# Side-chain preferences of a nanobody directed at a VbhA domain

A binder for this site on the antitoxin VbhA domain-containing protein from Acetobacteraceae faces a mixed chemical surface. Aromatic and aliphatic side chains lie among acids and amides, mostly on helices, so covering the nonpolar groups risks stripping water from their polar neighbours.

Target sequence: MEECGNNDQSRPSITAEERRQRQEAVDYARGSCRLEGVILDAEIERINTRFIQGELTMNEHFEELQRHLDR

Starting nanobody (VHH): QVQLVESGGGLVQAGGSLRLSCAASGFTINDYDAAWYRQAPGKQRELVAAILVNGMASYADFVKGRFTISRGNAKNTVYLQMNSLSVEDTAVYYCATLASLEGSRLRFYWGQGTQVTVSS

Backbone model:
Amino acid sequence: MEECGNNDQSRPSITAEERRQRQEAVDYARGSCRLEGVILDAEIERINTRFIQGELTMNEHFEELQRHLDR
Amino acid sequence: QVQLVESGGGLVQAGGSLRLSCAASGFTINDYDAAWYRQAPGKQRELVAAILVNGMASYADFVKGRFTISRGNAKNTVYLQMNSLSVEDTAVYYCATLASLEGSRLRFYWGQGTQVTVSS
């Protein structure tokens, strides 16, 4: 029996407009790092993807990044 | 030299208002995401508000519509407007930005903090 979360389409999601705004902000931040000669690591990119997709709130995004960067 | 300096804290009566400022030097803060955190004695530092480079803002649940984070258009500054203050808002407030500066890896940069004290 499939006992996991079986109602993913009912998971809270952000609007398409907010997703676009999140994408723009992440793209800008990546560009700013690139201008400093810094490439974002894979974990930062995974955290950013979860944020863009609505799996993380803005506050959770900041907290996940802070936890990773303080490592 | 990269620096964030908070100002605008102080003593205020409950129900009152303060506006905190975070002045950046050595870099352009409007090119990066920024945030306000606070820390009360004996408590962990907590996120109060964040603003992304594109202006999108978010707030902790305890803010309940009382605070507004914003950017100074021409002033290399981030603000926190704090209204309807209560004694539970007493804390040191810190400005933060998330950036790669001077060739360093992505990290949080912090100011030294400004004290807000709310009296009843």
């Amino acid at each position: 029996m499939e006992e996991c979360g079986n109602n993913d389409q009912s998971r809270p999601s952000i609007t398409a407009e907010e997703r676009r705004q999140r994408q723009e902000a992440v793209d800008y931040a990546r560009g700013s790092c690139r201008l400093e000669g810094v490439i974002l690591d894979a974990e930062i990119e995974r955290i950013n993807t979860r944020f863009i997709q609505g799996e993380l709130t803005m506050n959770e995004h900041f907290e996940e990044l802070q936890r990773h960067l303080d490592r | 030299q990269v620096q964030l300096v908070e100002s605008g804290g102080g003593l205020v009566q409950a129900g009152g208002s303060l506006r905190l400022s975070c002045a950046a030097s050595g870099f352009t803060i409007n090119d990066y995401d920024a945030a306000w955190y606070r820390q009360a004695p004996g408590k962990q530092r907590e996120l109060v508000a964040a603003i992304l480079v594109n202006g999108m803002a978010s707030y902790a649940d305890f803010v309940k519509g009382r605070f507004t984070i914003s950017r100074g258009n021409a002033k290399n500054t981030v603000y926190l407007q704090m209204n309807s203050l209560s004694v539970e808002d007493t804390a040191v407030y810190y400005c933060a930005t998330l950036a790669s500066l001077e060739g360093s890896r992505l990290r949080f940069y912090w100011g030294q903090g400004t004290q807000v004290t709310v009296s009843s």

All structures and outcomes are computed rather than measured, with each mutation's effect inferred from the predicted interface. Numbering runs sequentially along each chain and follows no antibody scheme. Each trial modifies the current lead, initially the starting nanobody, and is compared with it.

## 1. L52F and V53L

If L52F and V53L are applied to the binder's CDR2, binding is predicted to go down. F52 keeps the leucine's partners, target A25, F51, M58 and F62, while L53 retains target Y28 but loses A25. Binder N54 gains a hydrogen bond to target E24, but binder S58 and Y59 lose theirs to target N59. The added bulk may displace the loop, though neither mutation can be blamed individually.

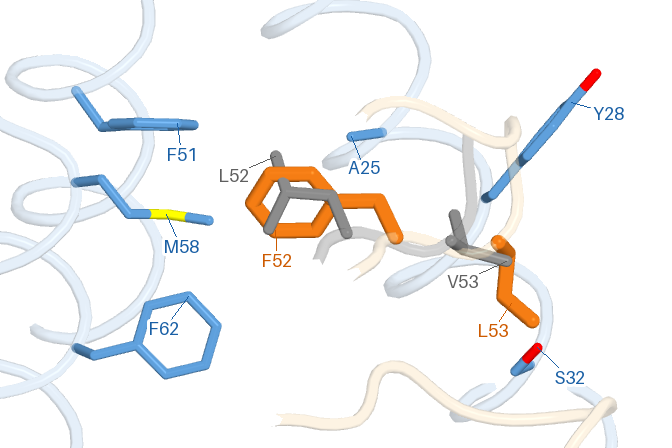
L52F and V53L near target A25, Y28, F51, M58 and F62, with old side chains gray, new ones orange and target residues blue. The close-ups each come from a single predicted structure, whose polar contacts are dashed; only those that persist from model to model count as bonds in the text.

## 2. L52A

Incorporating L52A is expected to reduce affinity. Where leucine lies against target A25, F51, M58 and F62, alanine only grazes M58. A methyl group is probably too short to fill this hydrophobic patch.

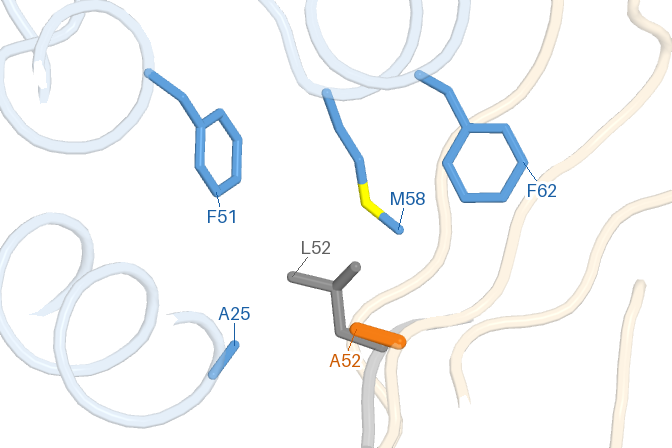
L52A with target A25, F51, M58 and F62.

## 3. S100A

S100A, in CDR3, gives a design predicted to bind more tightly than the current lead. Alanine keeps the serine's contact with target C33 and adds V38, suggesting that these nonpolar neighbours prefer a side chain without a hydroxyl. Elsewhere, the binder backbone gains a hydrogen bond from D31 to target S32 and loses one from G103 to target E36. The mutation is carried forward.

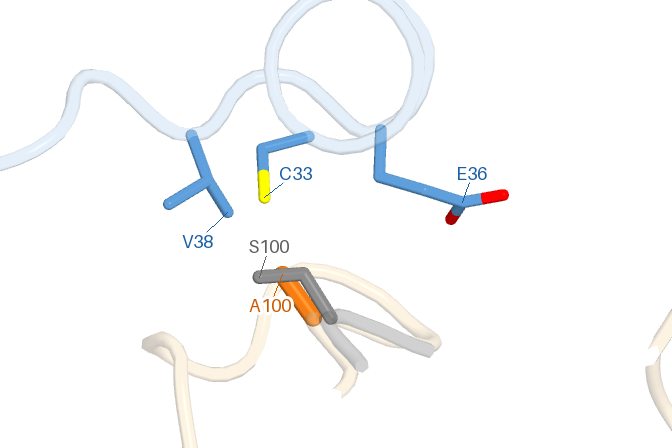
S100A with target C33, E36 and V38.

## 4. A57T

Following A57T, predicted affinity stays near that of the current lead. Both side chains at this CDR2 position merely brush target M58, so threonine appears to add little. The lead keeps A57.

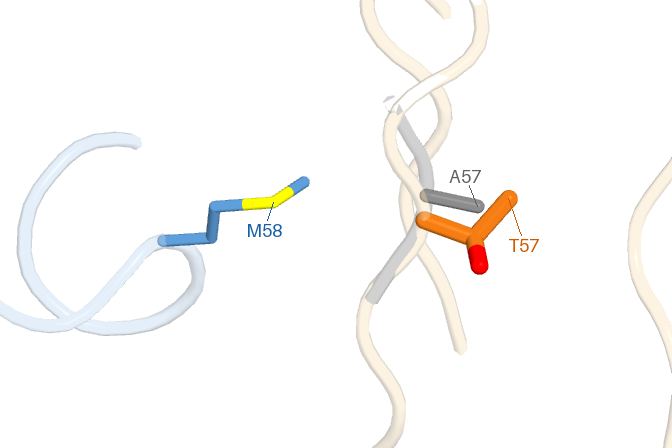
A57T beside target M58.

## 5. A100L

Under A100L, the modelled interface becomes far weaker. Leucine retains target C33 and V38 and also reaches E36, but binder D31 and Y32 lose their contacts with target S32, and binder L52 loses target F62. The larger side chain may prop the surfaces apart, so that a local gain costs contacts in both other CDRs.

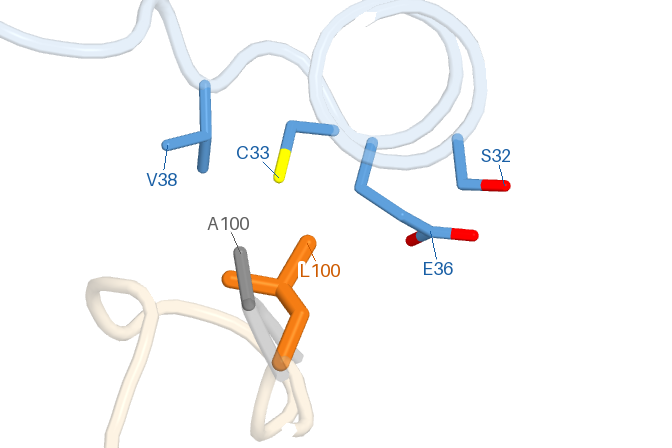
A100L with target S32, C33, E36 and V38.

## 6. V53I

With V53I in place, the binder is predicted to bind less well. Valine rests on target A25 and Y28, whereas isoleucine rests on Y28 and A29, and binder L106 loses target I44. The extra carbon may alter how the nanobody sits in this background, but the contacts offer no clear cause.

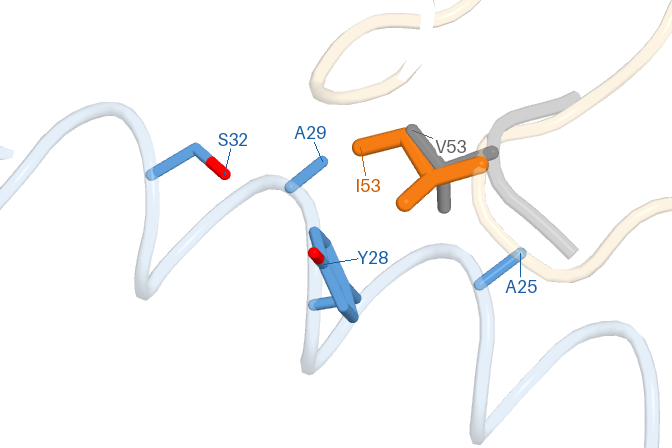
V53I with target A25, Y28, A29 and S32.

## 7. Y32Q and F108T

If Y32Q in CDR1 and F108T in CDR3 are applied together, computed binding goes down. Q32 gives up the tyrosine's packing against target S32 and finds no stable partner. T108 keeps target Q66 and hydrogen-bonds to D70, but abandons F62, L65 and L69. Binder Y37 and L98 pick up target F62, while binder L52 loses it. Removing aromatic surface plausibly explains the decline, although the two mutations are not separated.

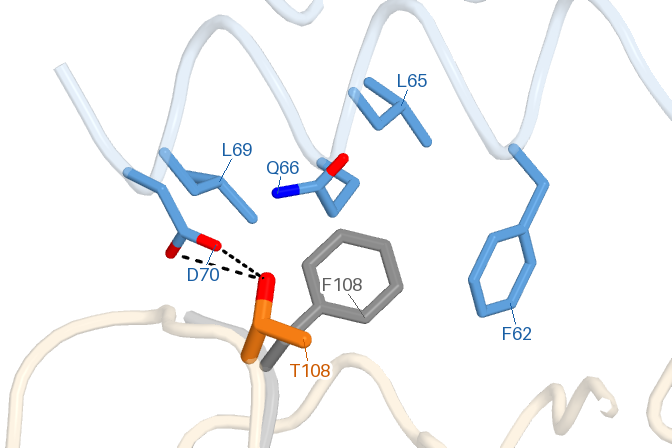
F108T with target F62, L65, Q66, L69 and D70.

## 8. Y32W

Incorporating Y32W is predicted to boost affinity. Tyrosine packs against target S32 alone, while tryptophan spans S32, C33 and E36. The broader indole ring probably covers more of this helix face. W32 joins A100 in the current lead.

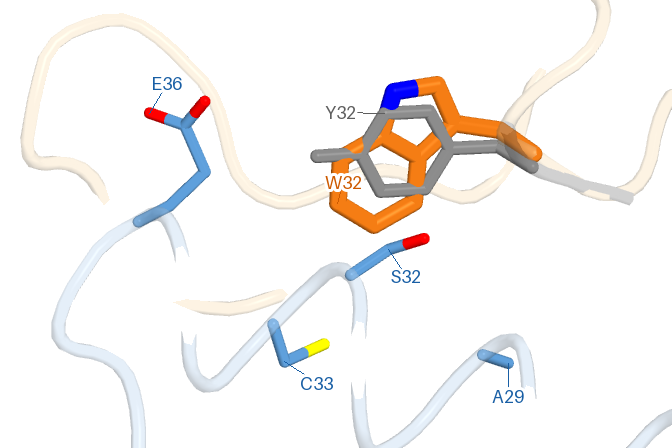
Y32W with target A29, S32, C33 and E36.

## 9. D31Y and M56H

D31Y in CDR1 and M56H in CDR2 yield predicted binding much like that of the current lead. Y31 loses the aspartate's hydrogen bond to target Y28 but keeps the backbone bond to target S32. H56 gives up the methionine's packing with target R22 and M58, while adding hydrogen bonds to its remaining partners, E18 and Q21. Gains and losses may cancel, and neither mutation is kept.

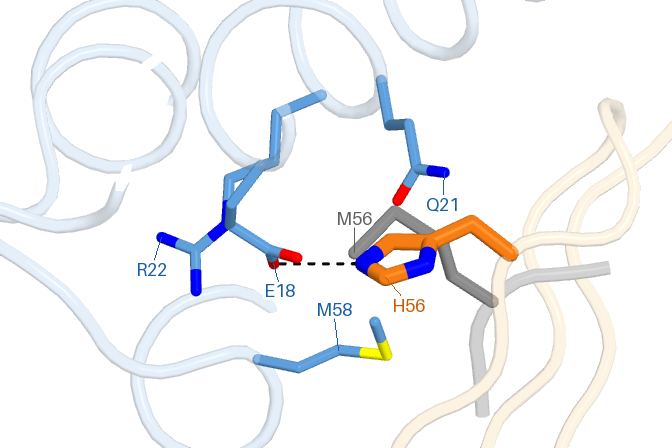
M56H with target E18, Q21, R22 and M58.

## 10. Y59L

Computed affinity is maintained following Y59L in CDR2. The backbone hydrogen bond to target N59 gives way to a marginal contact, which suggests that neither this bond nor the tyrosine ring contributes much. The lead is unchanged.

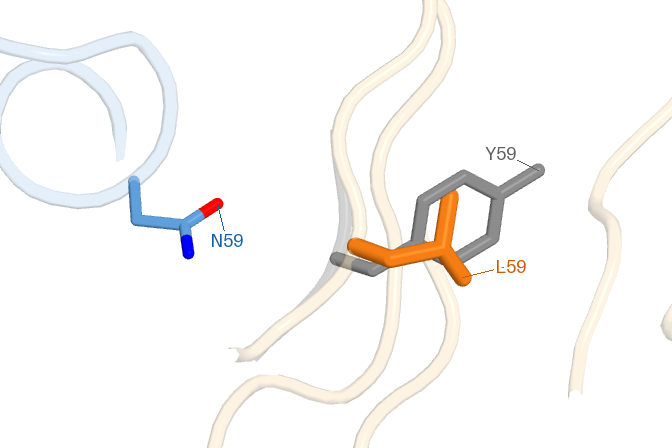
Y59L beside target N59.

## 11. S104Q

Under S104Q, the predicted interface becomes neither stronger nor weaker. Serine and glutamine alike only skim target V38, so this CDR3 position appears peripheral. The mutation is not retained.

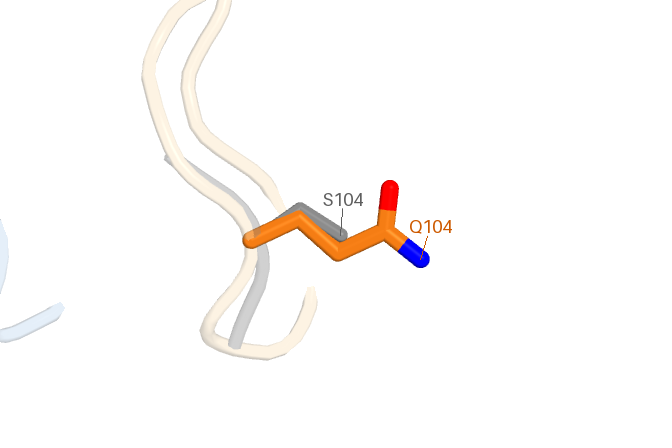
S104Q, with no target residue near enough to be drawn.

## 12. N54P

With N54P in CDR2, the binder is expected to bind about as well as before. Asparagine hydrogen-bonds to target E24 and the Q21 backbone and packs against A25. Proline loses both bonds but lies against target E24, A25 and Y28, while binder V53 loses A25. The new packing may compensate for the polar contacts. The lead keeps N54.

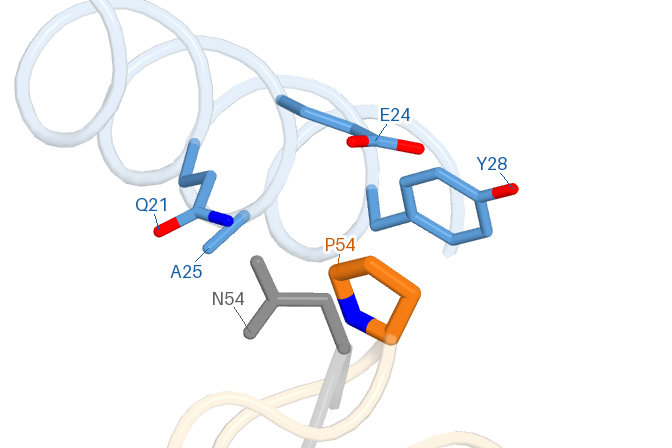
N54P with target Q21, E24, A25 and Y28.

## 13. W32F

If W32F is applied, predicted binding goes down. Phenylalanine keeps target S32 but loses C33 and E36, returning to the footprint of tyrosine. Aromatic character alone thus seems insufficient, and the reach of the indole is the likelier advantage.

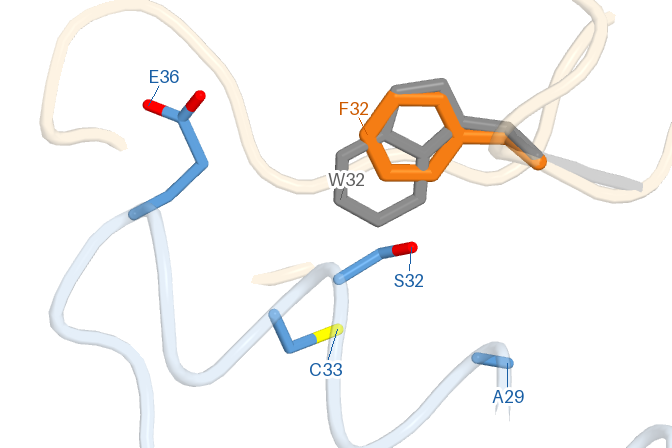
W32F with target A29, S32, C33 and E36.

## 14. N54D

Incorporating N54D reduces modelled affinity. Aspartate loses the hydrogen bonds to target Q21 and E24 and makes only faint contact with Q21 and A25. Since proline forfeits the same bonds without evident cost, the likelier causes are repulsion from target E24 and the absence of compensating packing.

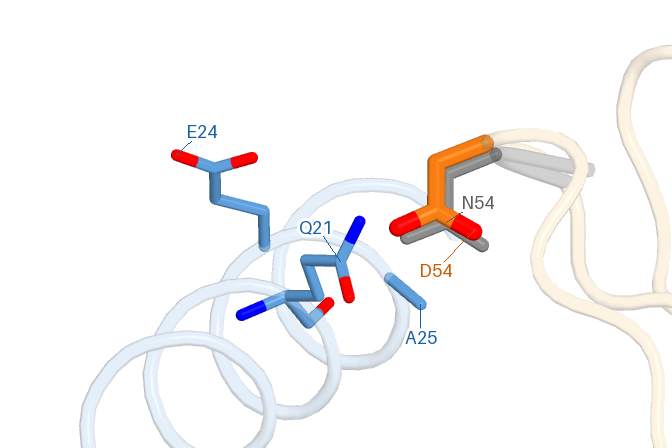
N54D with target Q21, E24 and A25.

## 15. D33M

D33M, in CDR1, gives a design predicted to bind more loosely than the current lead. Aspartate scarcely reaches target F62, whereas methionine packs against F62 and L65. However, binder W32 trades target S32 for A29, L40 and N48, and binder D31 loses its hydrogen bonds to target Y28 and S32. The new hydrophobic contact apparently comes at the price of rearranging CDR1.

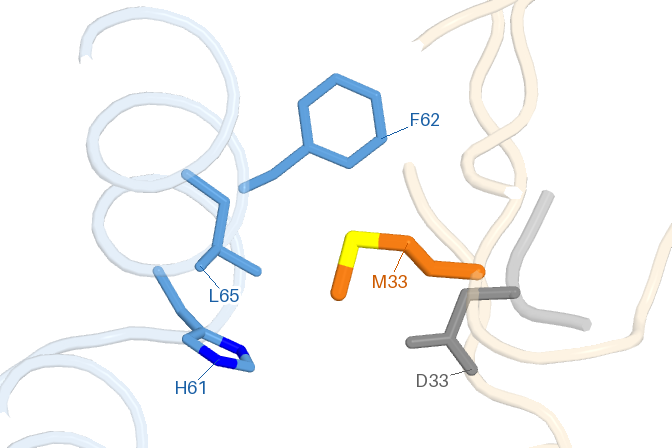
D33M with target H61, F62 and L65.

## 16. L52H

Under L52H, the computed interface becomes weaker. Histidine retains target F51 and M58 but loses A25 and F62. A flat, polar ring probably suits this hydrophobic patch less well than a branched hydrocarbon.

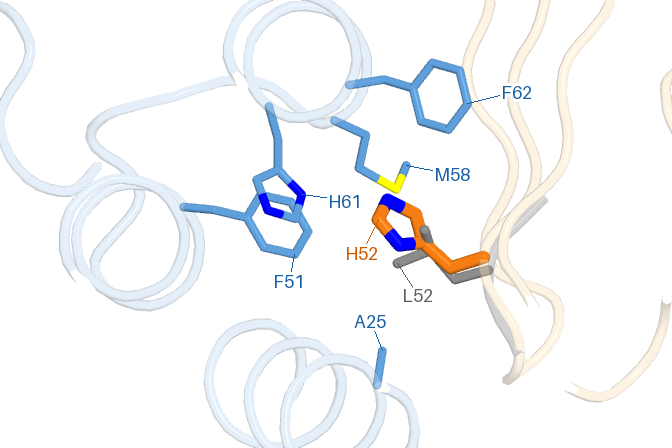
L52H with target A25, F51, M58, H61 and F62.

## 17. V53I and A57T

With V53I and A57T both in place, the binder is predicted to bind better. I53 again exchanges target A25 for A29 while keeping Y28, and T57 still only brushes target M58. Binder N54 gains packing against target E24 and Y28, while binder D31 loses its hydrogen bond to Y28.

Separately, and before W32 is present, V53I is unfavorable and A57T neutral. The difference could reflect their pairing or the new background, and these trials cannot distinguish the two. Both mutations are carried forward.

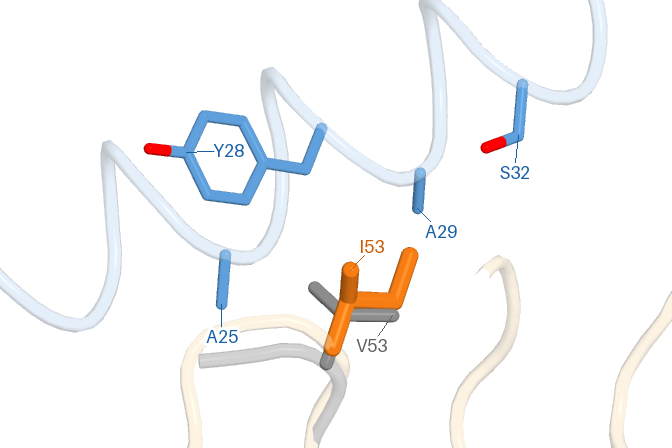
V53I with target A25, Y28, A29 and S32.

## 18. N54D

Following N54D, predicted affinity decreases sharply relative to the current lead. Asparagine now combines two hydrogen bonds with packing against target E24, A25 and Y28, all of which dwindles to glancing contact with Q21 and A25. Charge repulsion remains plausible, and the penalty may exceed that of trial 14 because there is more packing to lose. N54 is retained.

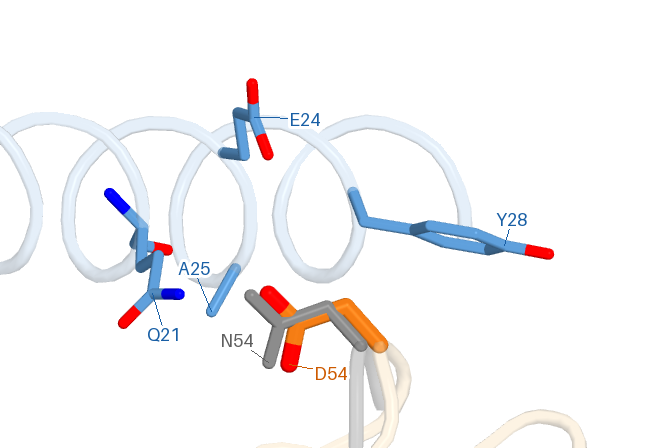
N54D with target Q21, E24, A25 and Y28.

## The resulting design and the preferences of the site

The best design is that of trial 17, which carries Y32W, V53I, A57T and S100A. It is predicted to bind far better than the starting nanobody, and its interface is modelled with confidence.

Final sequence: QVQLVESGGGLVQAGGSLRLSCAASGFTINDWDAAWYRQAPGKQRELVAAILINGMTSYADFVKGRFTISRGNAKNTVYLQMNSLSVEDTAVYYCATLAALEGSRLRFYWGQGTQVTVSS

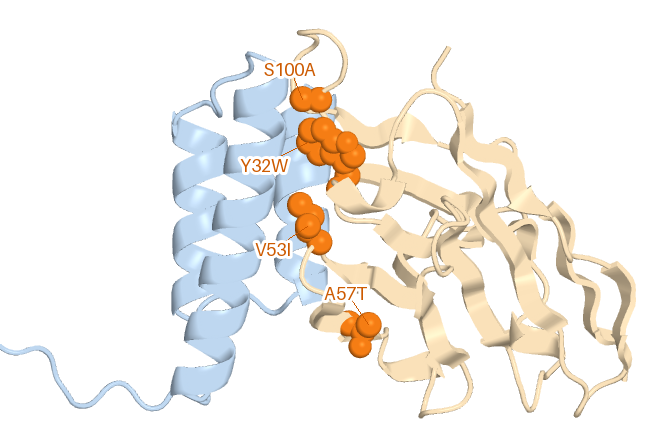
The final complex, with the target pale blue, the binder pale orange and side chains that differ from the start as orange spheres.

The predictions favor nonpolar side chains matched in size to each part of the site. Binder position 52 does best with leucine against target A25, F51, M58 and F62. Position 32 favors tryptophan across target S32, C33 and E36, whereas position 100 favors a small alanine beside target V38. Binder F108 covers target F62, Q66 and L69 and seems worth keeping, although it is replaced only in a double mutation. Isoleucine at binder position 53, against target Y28 and A29, is favored only in the design that also carries T57 and W32.

At the polar edge, the predictions favor an uncharged residue at binder position 54, either asparagine with its hydrogen bonds or, in the one background tested, proline with its packing. Binder positions 59 and 104 tolerate the substitutions tried, as do 31 and 56 when changed together. The binder changes to avoid are an acid at 54, alanine or histidine at 52, a smaller ring at 32, and leucine at 100 or methionine at 33, both of which add local contacts while disturbing others.